The target was an HPt domain-containing protein from Gemmatimonadota.

Target sequence: MDLSQYAELFLAESREHLSACNQLLLEWERQPAGLTPVSGLFRAVHTVKGMAATMGYARVTDLAHRMESLLDVLRRGAHPATDQLLQLLFRARDALERAVELSVVGRERELEVAEIVADLEHAALRVAAGKVGTPAEAPSEAGGRSSRRRRRAAWCR

Starting minibinder sequence: QRFDLRAENEEEAERRARALLLAKAAEIVGDPDAPFTEESADELLDWIDDIVNNPPGEFPDRAQQLEFRIVGYRVIRELLAAR

Predicted complex (target, then binder):
């Protein structure tokens, strides 16, 4: 059995799905309340995760899982696209493509994913709590106060 | 469907996988007049995962698992595009 043949098939199929993710993210940007773009994104990322798990590419599997988790809570909550979520998901999609490329040549350990994984995890937790962009203060009390202290410190746990 | 029977074994295997996946999709939808939906797509995707992870009979190798996933994902895309 020639494992390089299946690695090439995995690479080609993963690239097709990740290219579709770019198109779906652009569609979601144009239709922020649309559930179809986010459902398509979820399935494309889930597909890459499943193929990577089959190939034993743990780094791709983990990153795709984190991206999929964010997409799942966005989909279930019918959460609209925001510029921050779109930017994060574009970065995650690019990182996932690089993980795929490195994994098929045995170089998956060269990819630094800690920051994007943490960002995906933090976003998923915020969306799951039902408070998009957790307010610094109650809106009626926010007459001049925006917290300079980053709410990320409270979310890092 | 109306493929040349002289096709290579890979095409025969793909036809069999597609037939199985289309039959499962029809089972998930139930009503032959009902459309294939996003929910149906999610159910078929879960079933593909189940088959690959808990195969009936002998455990397939990685290549067979990969090919089944690829065919299944293509079927899902085609069914959603056809609605």
């Amino acid at each position: 059995m020639d494992l390089s043949q299946y690695a090439e098939l995995f690479l080609a199929e993963s690239r097709e799905h990740l290219s579709a993710c770019n198109q779906l993210l652009l569609e979601w940007e144009r239709q922020p309340a649309g559930l179809t773009p986010v459902s398509g994104l979820f399935r494309a990322v889930h597909t890459v995760k499943g193929m990577a798990a089959t190939m034993g590419y743990a780094r791709v599997t983990d990153l795709a899982h984190r991206m999929e988790s964010l997409l799942d809570v966005l989909r279930r909550g019918a959460h609209p696209a925001t510029d921050q979520l779109l930017q994060l998901l574009f970065r995650a999609r690019d990182a996932l493509e690089r993980a795929v490329e490195l994994s098929v040549v045995g170089r998956e350990r060269e990819l630094e994913v800690a920051e994007i994984v943490a960002d995906l995890e933090h976003a998923a937790l915020r969306v799951a709590a039902g408070k998009v962009g957790t307010p610094a203060e109650a809106p009626s009390e926010a007459g001049g106060r925006s917290s300079r202290r980053r709410r990320r410190a409270a979310w890092c746990r | 469907q109306r493929f040349d029977l002289r096709a290579e074994n890979e095409e025969e295997a793909e036809r069999r996988a597609r037939a199985l996946l289309l039959a499962k999709a029809a089972e998930i939808v139930g009503d032959p007049d009902a459309p294939f939906t996003e929910e149906s797509a999610d159910e078929l995707l879960d079933w593909i995962d189940d088959i690959v992870n808990n195969p009936p009979g002998e455990f397939p190798d990685r290549a067979q698992q990969l090919e089944f996933r690829i065919v299944g994902y293509r079927v899902i895309r085609e069914l959603l595009a056809a609605r």

All structures here were computed, and every effect on binding was judged from a prediction of the interface rather than measured.

The first mutant changed the binder's Leu45 to Ala. This leucine, in the binder's second helix, lay against the target's Arg43 and His46. The substitution was expected to hurt, and the starting sequence remained the working design. Alanine made no lasting contact with the target, probably because a methyl group could not reach the arginine's aliphatic stem or the histidine ring.

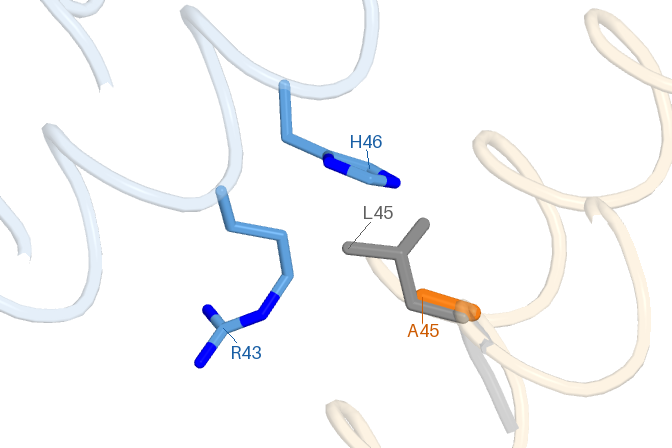
Leu45 to Ala beside the target's Arg43 and His46, with the old side chain in gray, the new one in orange and target residues in blue. Each close-up shows one of several predicted models, with close polar atoms joined by dashes; the description keeps to bonds found in a majority of the models.

The next mutant combined Glu38 to Phe in the second helix with Leu80 to Phe in the third. Glu38 had formed a salt bridge with the target's Arg43, which Leu80 only grazed. The result was a poorer predicted binder and was set aside. The binder shifted on the target, leaving Phe38 brushing the target's Trp155 and Phe80 still only skimming Arg43. Losing the charge pair was a plausible cost, although the two substitutions could not be separated.

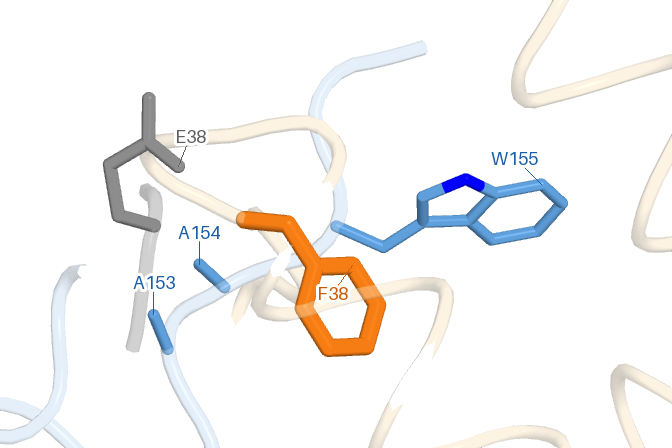
Glu38 to Phe near the target's Ala153, Ala154 and Trp155, with the old binder laid onto the new pose.

Ala41 to Asp was then paired with Arg62 to Ile. Ala41 rested against the target's Arg43, while Arg62, in the third helix, lightly touched the target's Thr54 and Met55. This pair was predicted to be strongly deleterious and was dropped. The mutant could not be placed reliably on the target, so there were no new contacts to interpret. A carboxylate may have fitted badly where a methyl group had sat, or isoleucine may have been a poor replacement for a long, flexible cation.

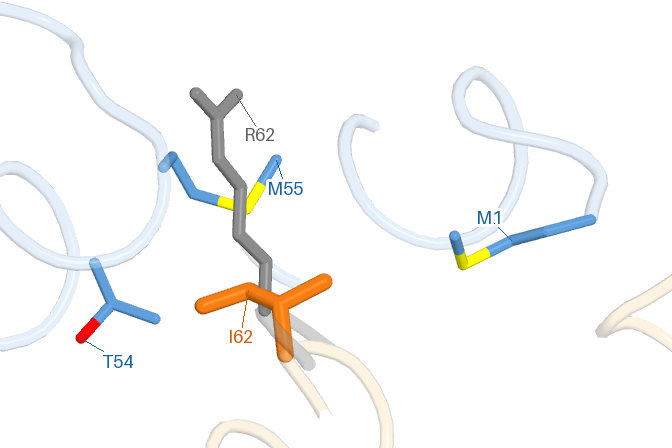
Arg62 to Ile near the target's Met1, Thr54 and Met55, with the mutant laid onto the earlier design's pose.

Another mutant changed Glu38 to Asp, shortening the binder's salt-bridge partner for the target's Arg43 by one methylene. It was a better predicted binder and became the working design. Asp38 kept the salt bridge and also settled against the target's Ser39. The shorter, less flexible side chain may have held the same charge in a more favorable position.

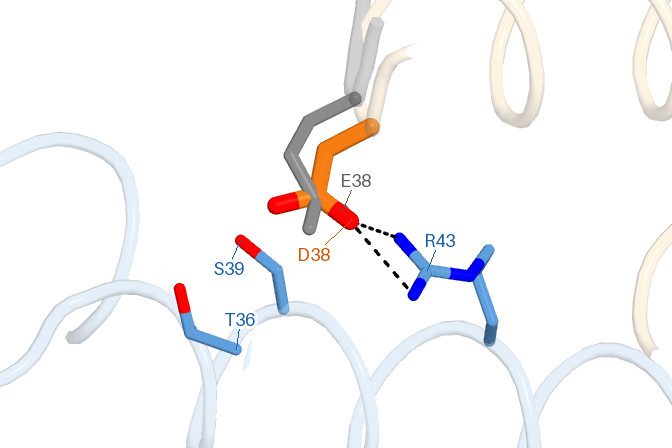
Glu38 to Asp with the target's Thr36, Ser39 and Arg43.

Asp49 to Glu and Arg74 to Pro were introduced together. Asp49, in the second helix, had hydrogen-bonded to the target's His46, and Arg74, in the third, had formed a salt bridge with the target's Glu13. The combination was expected to hurt badly and was rejected. No trustworthy binding arrangement emerged. Proline was the likelier culprit, since it removes the charge and lacks the backbone NH that a helix needs, but the longer acid at position 49 could also have contributed.

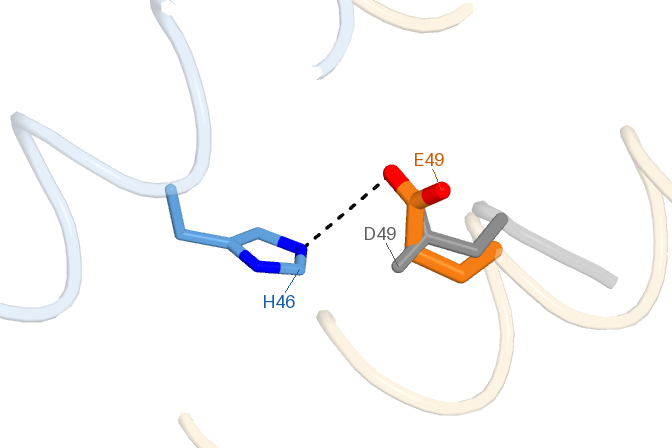
Asp49 to Glu beside the target's His46.

The following mutant changed Leu66 to Phe in the third helix, where the leucine nestled against the target's Tyr6, Met51 and Met55. It was predicted to be deleterious, so leucine stayed. Phe66 retained those neighbors and reached the target's Leu9, Phe10 and Thr54 as well. The wider contact did not explain the outcome, though a rigid ring may have been too bulky for the helix to seat comfortably.

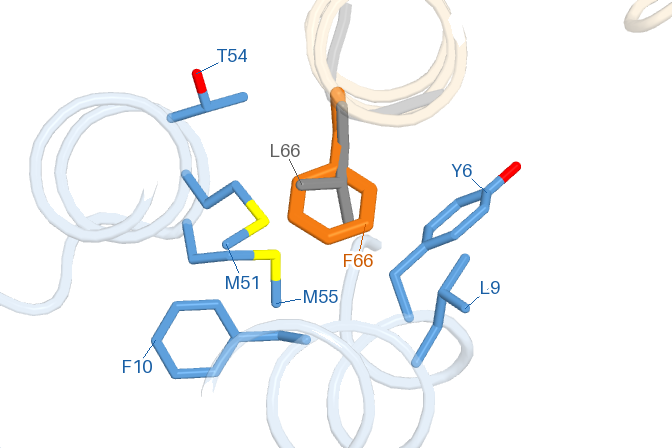
Leu66 to Phe among the target's Tyr6, Leu9, Phe10, Met51, Thr54 and Met55.

Ala63 to Ile came with Gln65 to Asn, both in the third helix. Ala63 had touched the target's Tyr6, and Gln65 had made only glancing contact with the target's Thr54. This mutant was a poorer predicted binder and was not kept. Ile63 reached the target's Met1 as well as Tyr6, while Asn65 had no persistent partner. The binder also moved, and its Arg69 lost hydrogen bonds to the target's Thr54 and the backbone of Gly50. That rearrangement may have outweighed the added packing, but it could not be assigned to either substitution.

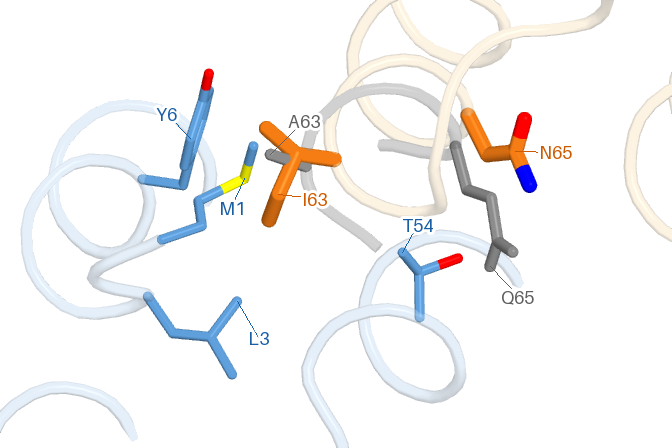
Ala63 to Ile and Gln65 to Asn near the target's Met1, Leu3, Tyr6 and Thr54.

Arg62 to Phe was tested alone. In the working design, this arginine lay along the target's Met1, Leu3 and Thr54. The substitution was expected to hurt and was discarded. Phe62 kept these contacts and added the target's Tyr6 and Met55, so a shortage of packing was not the explanation. The position may have suited a flexible side chain with a polar tip better than a purely hydrophobic one.

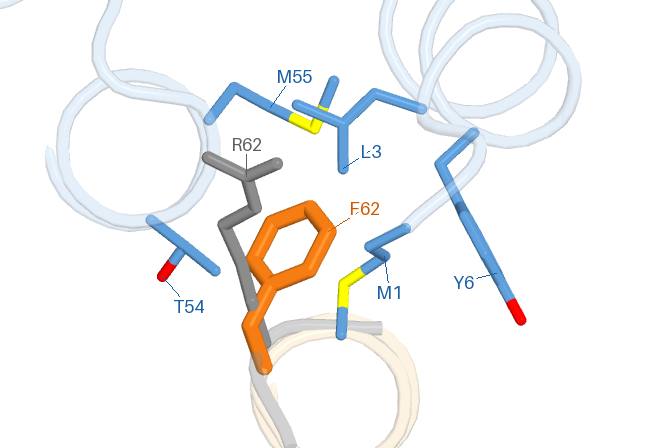
Arg62 to Phe with the target's Met1, Leu3, Tyr6, Thr54 and Met55.

A further mutant changed Arg62 to Gly, removing the side chain that met the target's Met1, Leu3 and Thr54. It too was predicted to be deleterious, and arginine was retained. Gly62 merely brushed Thr54, and glycine also tends to loosen a helix. Together with the phenylalanine result, this suggested that both the reach and the polar end of arginine were useful.

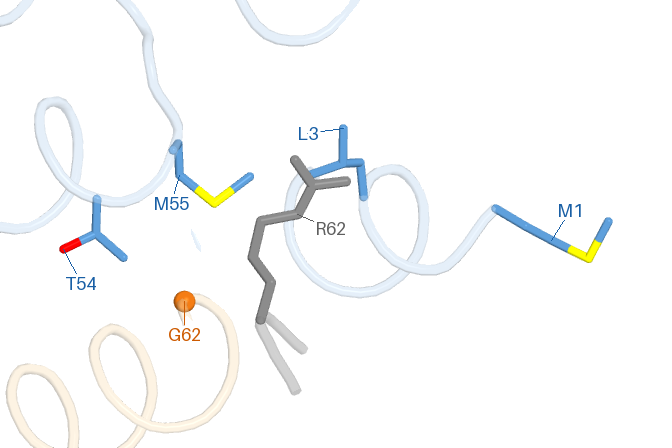
Arg62 to Gly with the target's Met1, Leu3, Thr54 and Met55.

Next came Tyr73 to Ala, which removed a ring in the third helix that leaned on the target's Thr47 and Met51. The substitution was predicted to be beneficial and joined Asp38 in the working design. Ala73 only grazed the target's His17 and Thr47. Elsewhere, the binder's Arg69 lost its hydrogen bond to Thr54, and its Asp42 gained a salt bridge with Arg43. That bridge had also appeared in the three preceding mutants, so it was unlikely to be the whole explanation. Tyrosine may have crowded the interface, whereas alanine is compact and favors a helix.

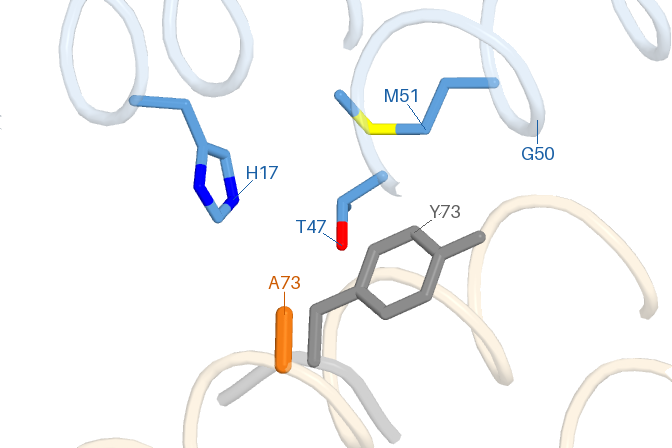
Tyr73 to Ala near the target's His17, Thr47, Gly50 and Met51.

Arg74 to Ala was combined with Leu80 to Met. Arg74 had paired with the target's Glu13, while Leu80 had only marginal contact with the target's Arg43. The mutant was a poorer predicted binder, and neither substitution was carried forward. Ala74 hydrogen-bonded to Glu13 through its backbone but could not form the salt bridge, and Met80 stayed at the fringe. The binder's Leu66 also traded the target's Met51 for Thr54 and Met55. The lost charge pair was the most plausible cause, though it was not tested alone.

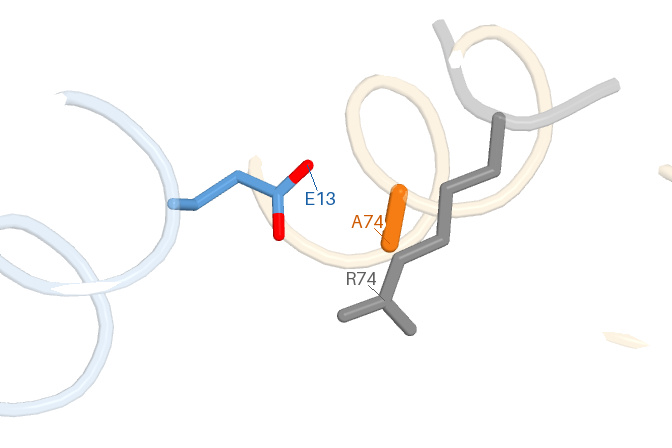
Arg74 to Ala beside the target's Glu13.

The next substitution was Asp42 to Asn, in the second helix, where the aspartate formed salt bridges with the target's Arg43 and Arg75. It was predicted to be neutral, and the working design kept Asp42. Asn42 hydrogen-bonded to Arg43 in place of those bridges. A polar contact apparently sufficed here, perhaps because Asp38 already offered Arg43 a negative charge.

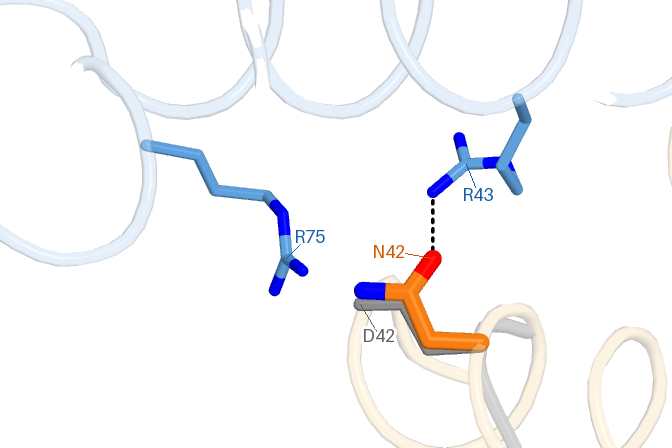
Asp42 to Asn with the target's Arg43 and Arg75.

Arg69 to Leu altered a third-helix residue that rested on the target's Gly50 and Met51. Predicted binding was essentially unchanged, so arginine remained. Leu69 covered the same residues, which suggested that at this stage the arginine contributed mainly through its hydrocarbon stem rather than its charge.

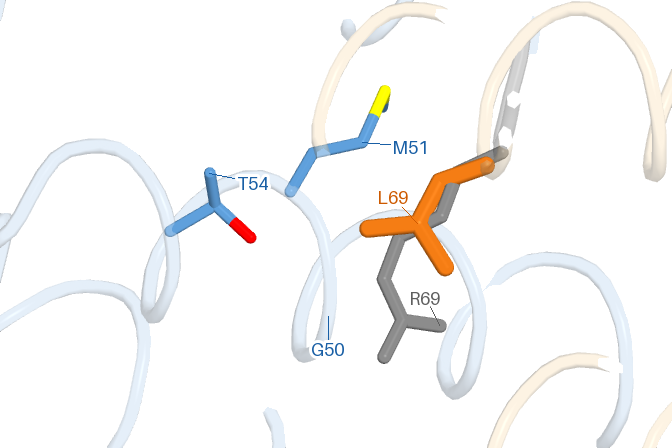
Arg69 to Leu near the target's Gly50, Met51 and Thr54.

Ala63 to Val was then joined with Leu66 to Thr, about a helical turn away. Ala63 had contacted the target's Tyr6, and Leu66 both Tyr6 and Met51. The pair was expected to help, and both substitutions entered the working design. Val63 met the target's Met1 and Tyr6, while Thr66 sat against Leu3, Tyr6 and Met55 and hydrogen-bonded to Thr54. The binder shifted, allowing its Glu67 to hydrogen-bond to Tyr6 and its Asp38 to engage Arg43 more closely, while the binder's Asp42 let go of Arg75. Modest growth at position 63 and a smaller, hydroxyl-bearing residue at 66 may have fitted this surface together, but neither could be credited alone.

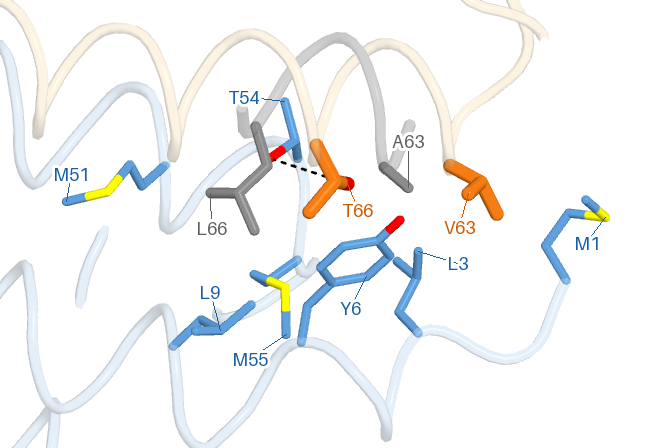
Ala63 to Val and Leu66 to Thr among the target's Met1, Leu3, Tyr6, Leu9, Met51, Thr54 and Met55.

Val63 to Gly then removed the side chain that lay against the target's Met1 and Tyr6. This mutant was a far poorer predicted binder, and valine stayed. Gly63 only skimmed the target's Leu3 and Tyr6, the binder's Arg62 lost touch with Leu3, and its Asp38 gave up the closer contacts with Arg43. Valine probably helped set the position of the whole binder, although glycine's weak helix propensity could have added to the loss.

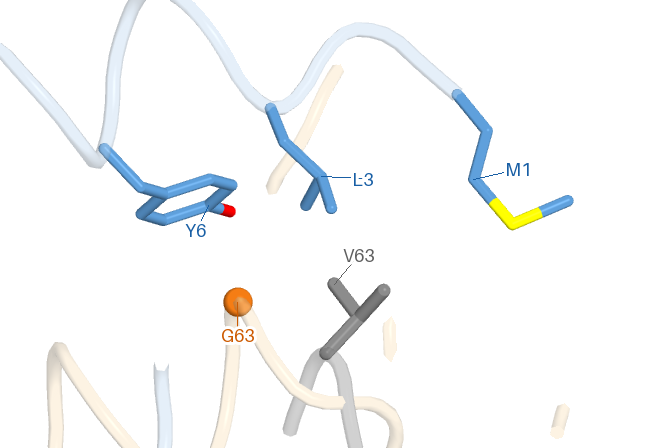
Val63 to Gly with the target's Met1, Leu3 and Tyr6.

Another mutant changed Ile70 to Lys in the third helix, where the isoleucine was tucked among the target's Tyr6, Leu9, Phe10 and Met51. The substitution was predicted to be severely deleterious and was rejected. No dependable model of the complex was obtained. Lysine would presumably have had to bury its charge among hydrophobic side chains with nothing to compensate for it.

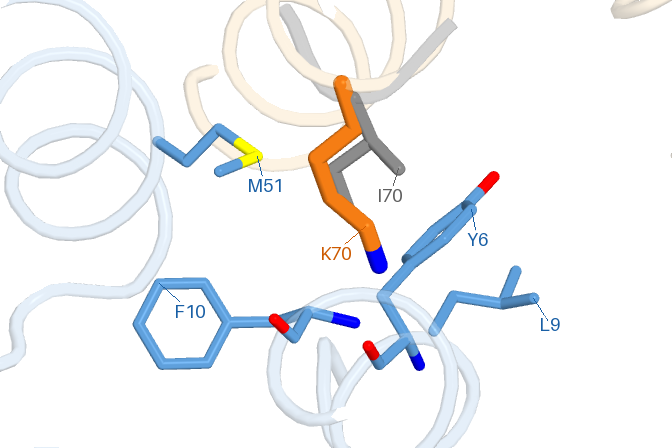
Ile70 to Lys among the target's Tyr6, Leu9, Phe10 and Met51, with the mutant laid onto the earlier design's pose.

The best design overall carried Glu38 to Asp, Ala63 to Val, Leu66 to Thr and Tyr73 to Ala. It was a far better predicted binder than the starting sequence, and its interface was modelled with confidence.

Final sequence: QRFDLRAENEEEAERRARALLLAKAAEIVGDPDAPFTDESADELLDWIDDIVNNPPGEFPDRVQQTEFRIVGARVIRELLAAR

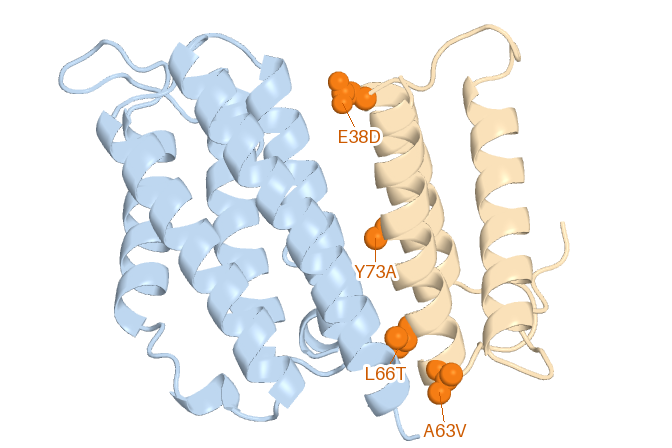
The whole final complex, with the target in pale blue, the binder in pale orange and the side chains that differ from the start as orange spheres.

The predictions favored a binder that gripped this target with two helices. Against the target's Arg43 and His46, the second helix did best with a short acid at position 38 and a leucine at 45, supported by Ala41 and Asp49, while position 42 accepted either aspartate or its amide. On the third helix, the predictions favored hydrophobic Ile70 against the target's Tyr6, Leu9, Phe10 and Met51, and compact Val63 and Thr66 together around Tyr6, with the threonine hydrogen-bonding to Thr54. They also favored arginine at 62, a small residue at 73 and, less certainly, a positive charge at 74 facing the target's Glu13. Position 69 accepted either arginine or leucine. The changes to avoid were a charge at 70, aromatic rings at 62, 66 or 73, glycine at 62 or 63, a trimmed side chain at 45 and, probably, proline within the third helix.